A binder for this DNA-binding helix-turn-helix protein from Providencia faced a surface of mixed chemistry. Hydrophobic side chains lay among acidic and basic ones, so covering the former meant finding partners for the latter or leaving them access to water. Every structure and binding outcome described here was computed, and none was measured.

Target sequence: MDIHSVIGLRIKNRRKELGLSGANLADRLHLSQQQISRYENGVNKIPIDHLLDISEILMCPIEWFFNGYKSEIKNNDGLAFDIPNKELQYAAESVIVPSKHHL

Starting design, a 94-residue helical minibinder: SEEEDRRRFRELAREVERARDDEEAWIALLLLVSHYARSPSLRNPAGRRVLRRAWRELREAAREARAAGDDDTERDARAILRRVAREFEEALRQ

Structure prediction before any mutation:
Amino acid sequence: MDIHSVIGLRIKNRRKELGLSGANLADRLHLSQQQISRYENGVNKIPIDHLLDISEILMCPIEWFFNGYKSEIKNNDGLAFDIPNKELQYAAESVIVPSKHHL
Amino acid sequence: SEEEDRRRFRELAREVERARDDEEAWIALLLLVSHYARSPSLRNPAGRRVLRRAWRELREAAREARAAGDDDTERDARAILRRVAREFEEALRQ
Repeated sequence: MDIHSVIGLRIKNRRKELGLSGANLADRLHLSQQQISRYENGVNKIPIDHLLDISEILMCPIEWFFNGYKSEIKNNDGLAFDIPNKELQYAAESVIVPSKHHL
Repeated sequence: SEEEDRRRFRELAREVERARDDEEAWIALLLLVSHYARSPSLRNPAGRRVLRRAWRELREAAREARAAGDDDTERDARAILRRVAREFEEALRQ
């Protein structure tokens, strides 16, 4: 299942948990119901600003929409588990923005 | 659960680096910034350096996307940039 389908399904499920219709969500975002349906079905990529707005409306951290995208990790490999504070600085130096493909 | 916060932050940083395509990398970066925002234990010099690096790289990404006419990429980069800038200001206030 691709990432857009995962996000869309999670949005739909969370929306239903809160008792919001697709129309209710569309109104709050100033989008058409058809656009919301396409997002929830994974047909269209959701712009990140809309995704951030949706997370606020649905009162959940944005991480909720990606839950289950990759296989649930019960045990991360030992290398990534319980790494000291210096590894945080090391990981920070490893952060690479993907836009380099467009340079 | 400060240790959990640090572990998740490192994992997200590694996911940005290991992403198989740009979409995965953008998503991992978004999650990294969101996790920072929700984790007071990461509001320290190391966490701020990560955000400063991300902010600088996002500014470059937005500029290059604009020059290339890639409106979708520019939009996404600017959305994350605004979130990073807000977290930066909040972190300075403590």

Each step made one or more swaps in the baseline, meaning the best design up to that point, and was judged against it.

Step 1 combined R38Y, E64I and R82Y, and when they were introduced, the predicted complex was far weaker. Binder R38, on helix 2, had rested against target P61 and formed a salt bridge with target E63. Binder E64 had met target L103, while R82 only grazed target D49. The variant could not be placed reliably on the target. Tyrosine cannot replace arginine's positive charge, so loss of the salt bridge was a plausible cause, though the swaps were not separated. The start remained the baseline.

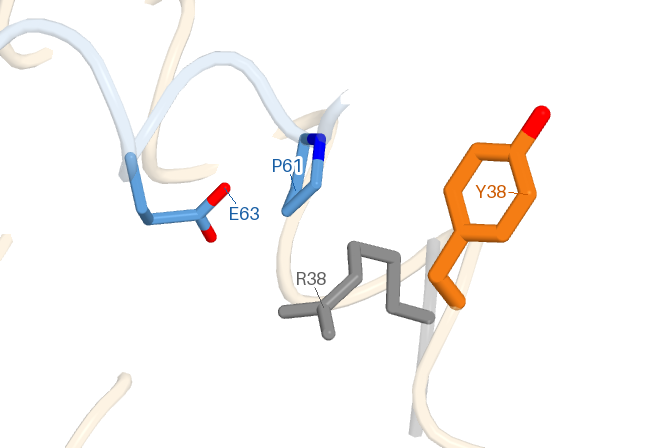
R38Y is overlaid on the baseline pose near target P61 and E63, with the old side chain gray, the new one orange and target residues blue. Dashes in these pictures mark polar contacts in a single prediction; the discussion ignores those that don't recur across predictions.

In step 2, the computed verdict on A61R was reduced binding. Binder A61, on helix 3, had lightly touched target V97. The arginine found no lasting partner, and the binder adopted a different pose. A long, charged side chain may have been hard to accommodate where a methyl group had faced a nonpolar residue. The swap was dropped.

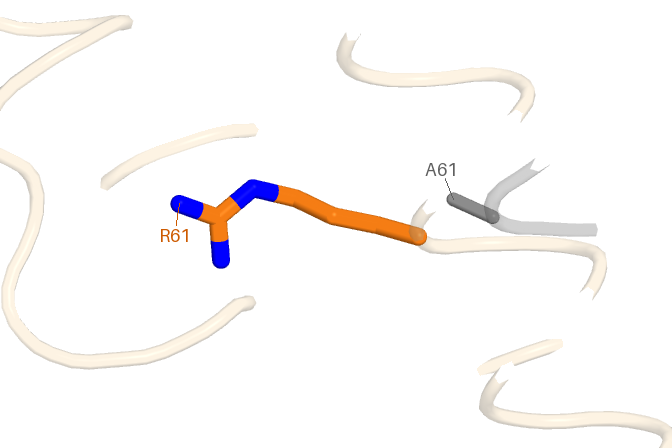
A61R is shown in the variant's pose, with no target residue near enough to draw.

In step 3, A46T, V50L and R53N together appeared to impair predicted binding. All lay on binder helix 3. In a shifted pose, L50 kept the valine's contact with target A92 and also reached V95. However, T46 lost the alanine's packing against target L88, and N53 gave up the arginine's faint contacts with target A92, E93 and V95. Those losses may have outweighed the leucine's longer reach, and the set was not kept.

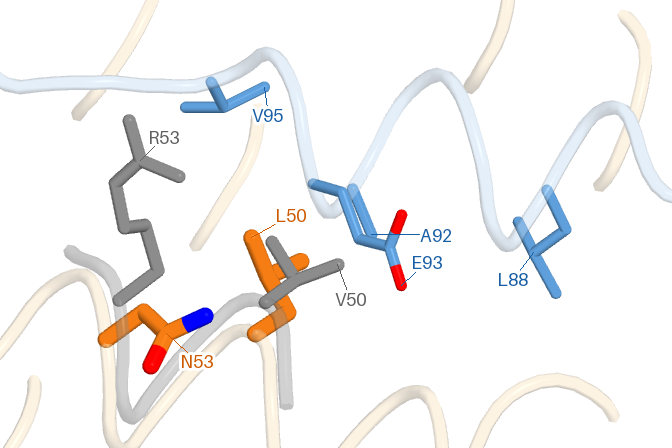
V50L and R53N are shown with target L88, A92, E93 and V95.

With V16M in step 4, the design was predicted to rank far below the baseline as a binder. V16, on binder helix 1, had only brushed target I96, and the variant gave no dependable pose. So slight a contact did not explain so large a drop. Valine stayed.

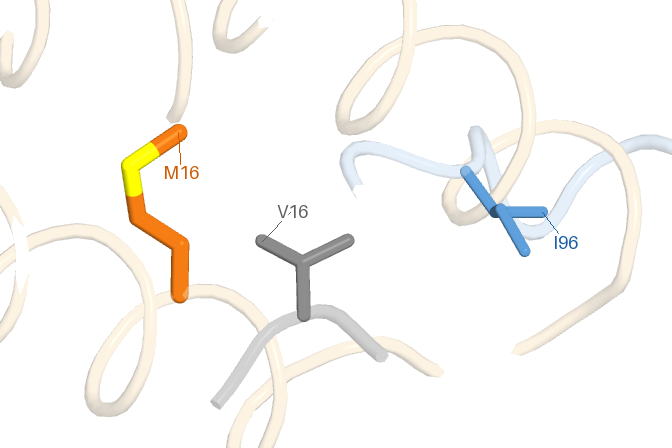
V16M is overlaid on the baseline pose beside target I96.

When E23T, E57R and D70N were introduced in step 5, the modelled complex was much weaker. Binder E23 had hydrogen-bonded to target H4, binder E57 had lain against target V97, and the loop residue D70 had no regular partner. No trustworthy pose emerged. Threonine may have been too short to reach the histidine, but the charge reversal at position 57 could also have mattered. The swaps were discarded.

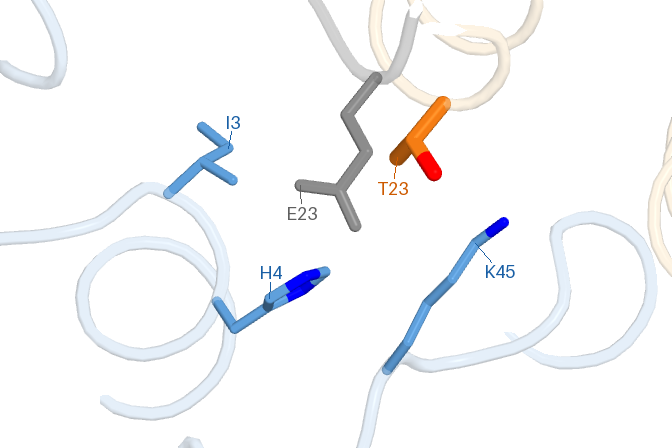
E23T is overlaid on the baseline pose with target I3, H4 and K45.

The predicted verdict on step 6, comprising R7S, A13E and R82G, was essentially unchanged binding. Binder position 7 engaged the target with neither side chain, and G82 lost the arginine's marginal contact with target D49. Binder A13 had skimmed target A91 and V95, whereas E13 lay against target P47 and I48 in a different pose. This other arrangement offered no computed advantage, so the baseline stood.

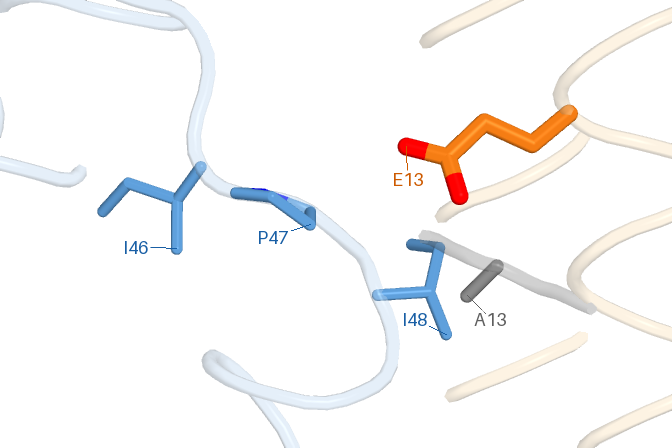
A13E is shown in the variant's pose with target I46, P47 and I48.

In step 7, I27W, D76F and R82H appeared to impair modelled binding severely. Binder I27 had nestled against target I3 and F66. Binder D76, on helix 4, had formed a salt bridge with target K45 and both packed against target I48 and hydrogen-bonded to its backbone. R82 had been peripheral, near target D49. The variant had no reliable placement. Phenylalanine can make neither of the aspartate's polar interactions, and tryptophan may have crowded the isoleucine's site, so either could have contributed. None was retained.

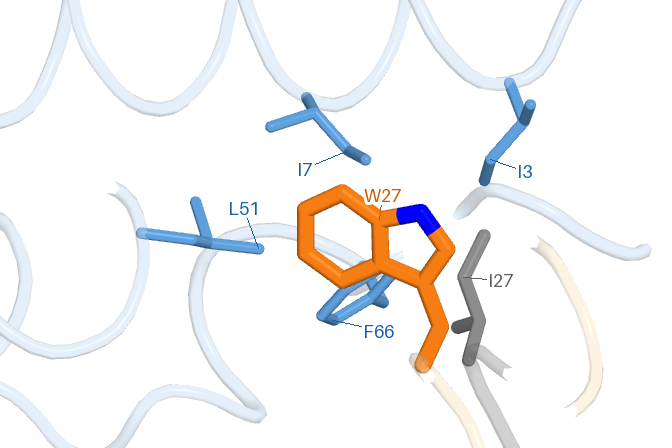
I27W is overlaid on the baseline pose among target I3, I7, L51 and F66.

With A13L in step 8, the design was expected to rank alongside the baseline as a binder. The alanine's light contacts with target A91 and V95 disappeared as the pose shifted, and the leucine made no consistent contact in their place. Its added hydrophobic surface apparently went unused, and alanine was kept.

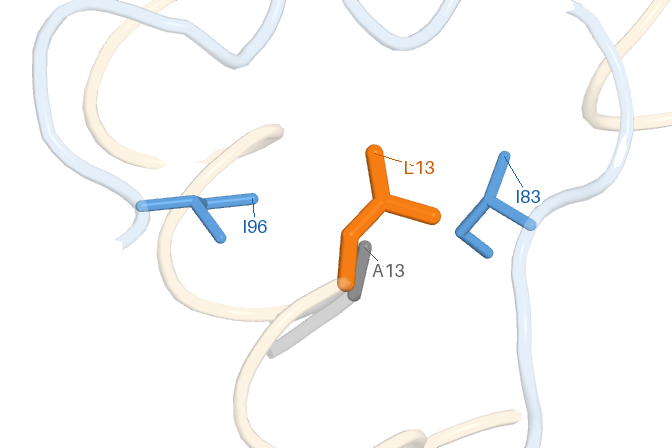
A13L is shown in the variant's pose with target I83 and I96.

When V84Y was introduced in step 9, the predicted complex was far tighter. Binder V84, on helix 4, had made no sustained contact, and even the tyrosine only grazed target L52. The pose shifted, however, and neighboring binder R83 came to pack against target L52 and form a salt bridge with target E56, while binder L30 lost its contact with L52. Arginine suits such a spot, with a hydrocarbon stem for the leucine and a charged tip for the glutamate. The tyrosine's benefit therefore seemed largely indirect, perhaps arising from how helix 4 was seated. V84Y entered the baseline.

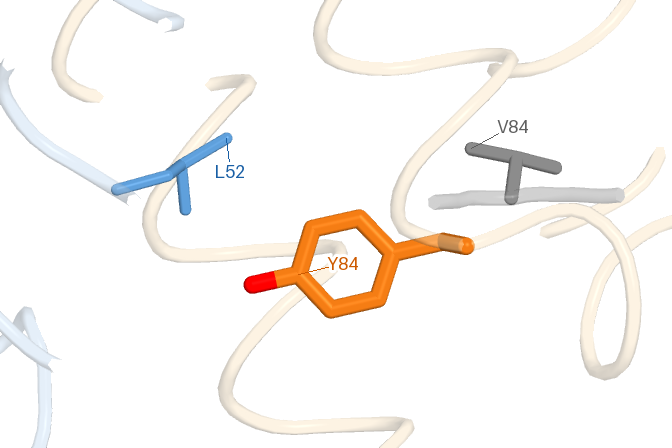
V84Y is shown in the variant's pose beside target L52.

Step 10 repeated V16M on this new baseline, and the computed verdict was about the same binding. Binder V16 had lightly touched target I96 and P98, while M16 had no stable partner in a shifted pose. The swap was not kept. Its contrast with step 4 showed that one substitution could be costly or harmless in the predictions, depending on the rest of the binder.

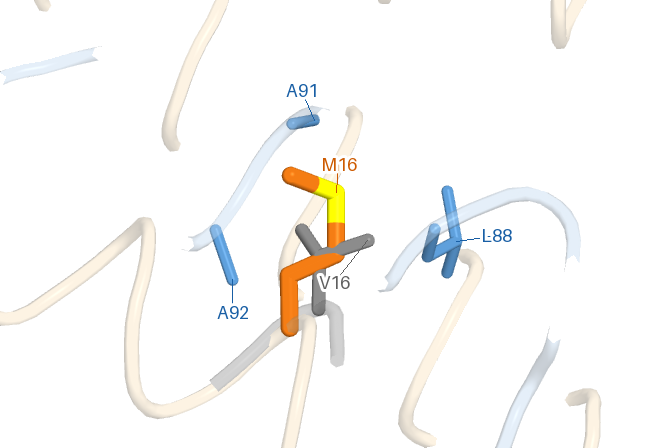
V16M is shown in the variant's pose with target L88, A91 and A92.

In step 11, L31F appeared to impair predicted binding. On binder helix 2, phenylalanine lay against target E63 and F66 just as leucine had, but the pose shifted and binder S34 lost its hydrogen bond to target E63. The larger, rigid ring may have displaced the helix enough to break that bond without gaining a new partner. Leucine was retained.

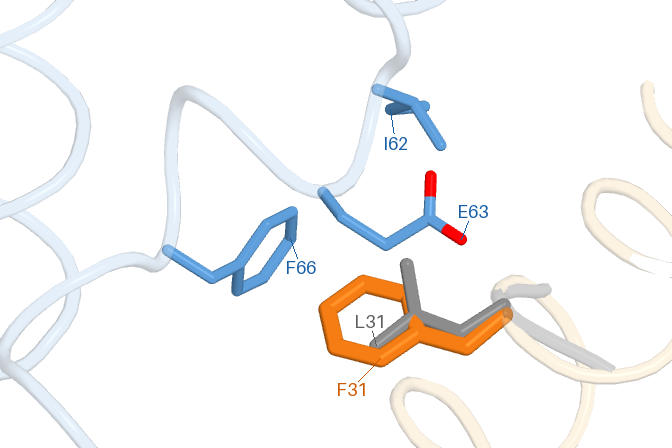
L31F is shown in the variant's pose with target I62, E63 and F66.

With E64M in step 12, the design likely ranked level with the baseline in modelled binding. Binder E64 had by then only brushed target H102, and methionine settled against target H101. As the pose shifted, binder E23 lost its packing with target I3. The gain and loss may have offset each other, and the swap was set aside.

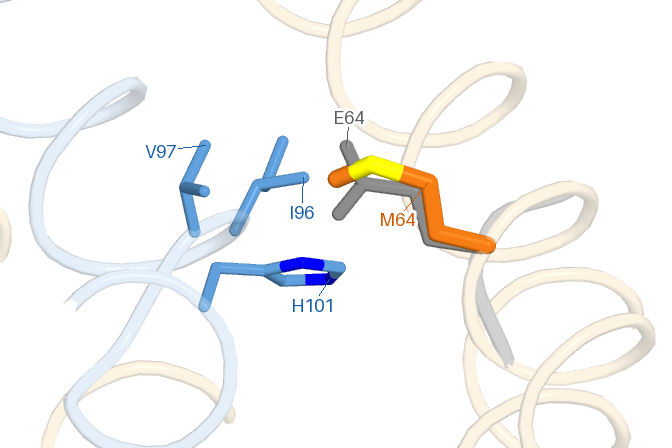
E64M is shown in the variant's pose with target I96, V97 and H101.

When V16S, R75F and A79W were introduced in step 13, the computed complex was far weaker. Binder R75 had lain along target P47, paired with the charge of target D49 and hydrogen-bonded to target H50. Binder A79 had fitted against target I48 and D49, while V16 scarcely reached target I96 and P98. No credible pose was found. Tryptophan probably demanded more room than the alanine's site offered, and phenylalanine removed a complementary charge, but neither effect was isolated. The baseline was unchanged.

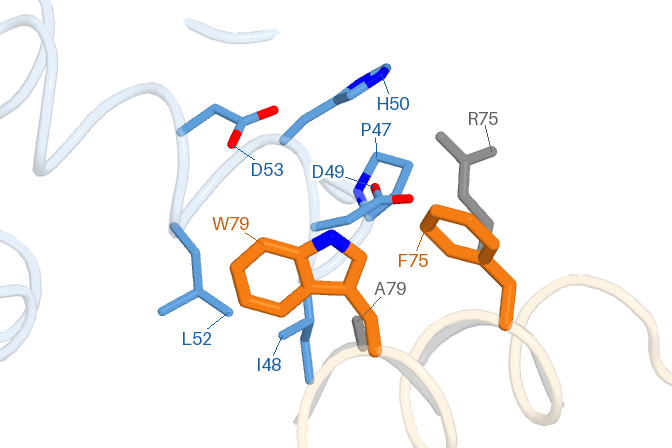
A79W and R75F are overlaid on the baseline pose with target P47, I48, D49, H50, L52 and D53.

In step 14, the predicted verdict on E17L was little change in binding. Binder E17, on helix 1, had made glancing contact with target V95 and I96, and leucine instead met target A91 in a shifted pose. Covering an alanine buries little surface, which may have been why it earned no clear benefit. Glutamate stayed.

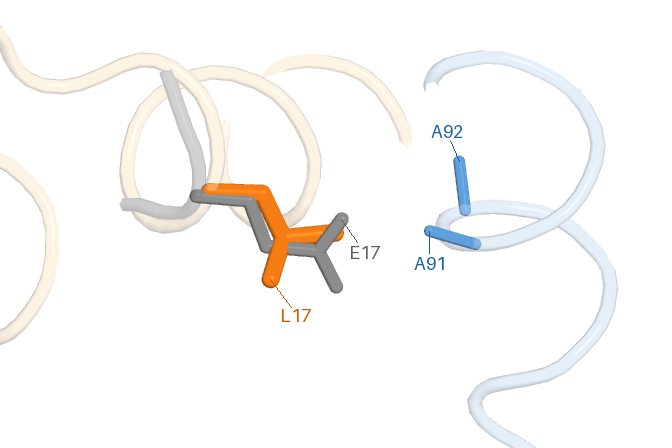
E17L is shown in the variant's pose with target A91 and A92.

In step 15, D22T, W26L and E60T appeared to improve modelled binding. Binder D22 had skimmed target H101 and H102, while W26 had packed against target L103 and E60 had just reached it. Afterward, neither threonine held a contact, and L26 only grazed target I48. The pose shifted, and binder E23 lost its packing with target I3. These contacts did not explain the gain. Removing acidic groups or a bulky ring might have eased the fit, but no single swap could be credited. All three joined V84Y in the baseline.

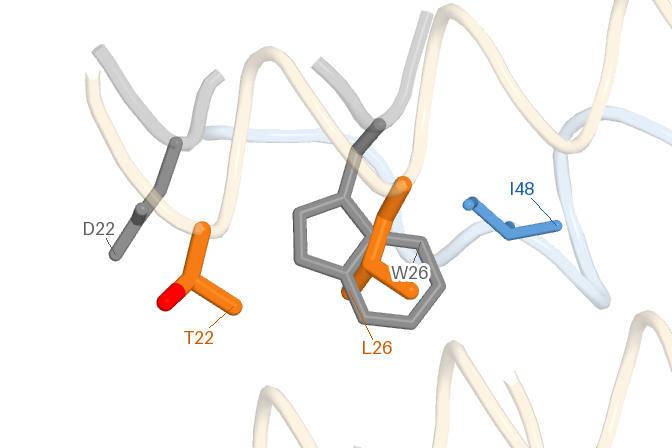
W26L and D22T are shown in the variant's pose with target I48.

With E15W, E57D and R75G in step 16, the design was predicted to rank alongside the baseline as a binder. Binder E15 had packed against target K70 and formed a salt bridge with it, whereas W15 lay against target Y69. Binder position 57 exchanged packing against target L103 for a hydrogen bond to target Y90. G75 lost the arginine's contact with target P47 and its salt bridge with D49. The pose was different, and its new contacts may have compensated for the missing charge pairs. The set was not carried forward.

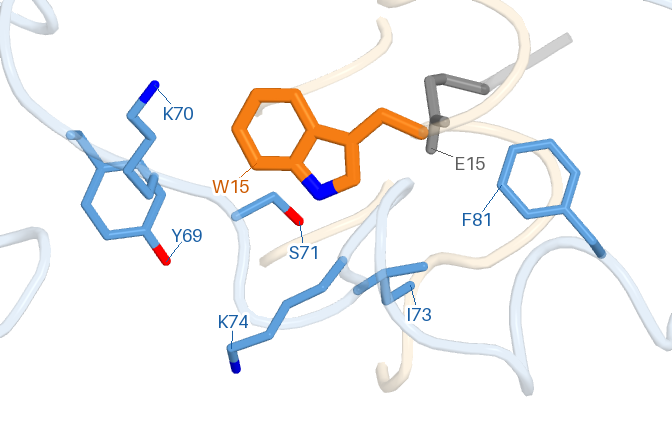
E15W is shown with target Y69, K70, S71, I73, K74 and F81.

When R14K was introduced in step 17, the predicted complex was about as tight as before. Binder R14, on helix 1, had made only fleeting contact with target L88, and lysine had no steady partner in the shifted pose. Keeping the positive charge at a peripheral position plausibly left little to gain or lose. Arginine remained.

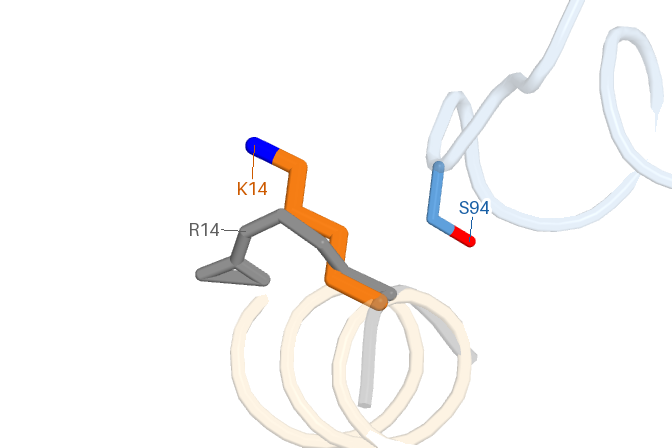
R14K is shown in the variant's pose near target S94.

The best design overall was that of step 15, which carried D22T, W26L, E60T and V84Y. It was predicted to bind far better than the start, and its interface was modelled with confidence.

Final sequence: SEEEDRRRFRELAREVERARDTEEALIALLLLVSHYARSPSLRNPAGRRVLRRAWRELRTAAREARAAGDDDTERDARAILRRYAREFEEALRQ

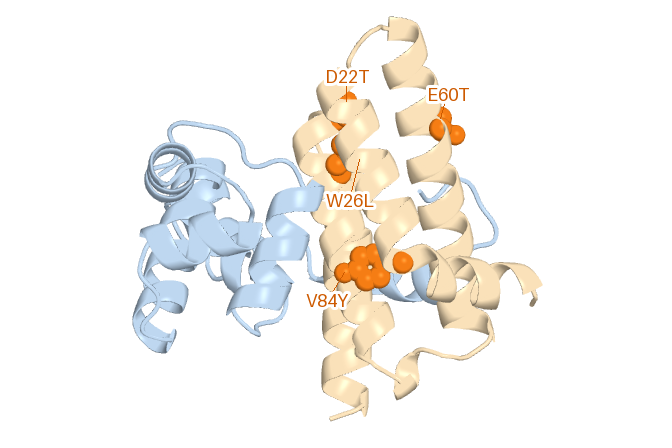
The whole final complex is shown with the target pale blue, the binder pale orange and the side chains that differ from the start as orange spheres.

The predictions favored an interface carried mainly by binder helices 2 and 4. On helix 2, aliphatic side chains covered the target's hydrophobic residues, with I27 and L31 against target F66 and L30 against target I48 and I62. Polar groups bordered them: binder E23 hydrogen-bonded to target H4, while the S34 hydroxyl, the H35 backbone and the positive charge of R38 converged on target E63. On helix 4, small A79 and aliphatic I80 met target I48, and complementary charges paired binder D76 with target K45, binder R75 with target D49 and binder R83 with target E56. R75 could be lost in one differently posed variant. Tyrosine at position 84 gave the only gain traceable to a single swap, and T22, L26 and T60 were favored as a group.

Helices 1 and 3 supplied more changeable contacts, which in the final design included binder E15 with target K70, binder A46 with target I96 and binder R53 with target P98 and K100. Extra hydrophobicity on helix 1 brought no predicted benefit. The predictions disfavored arginine at binder position 61, phenylalanine at 31, and the combinations that shortened E23 or R53 or put aromatic rings at 27, 38, 75, 76 or 79. They favored keeping the central packing residues modest in size and preserving the hydrogen bonds and matched charges around them.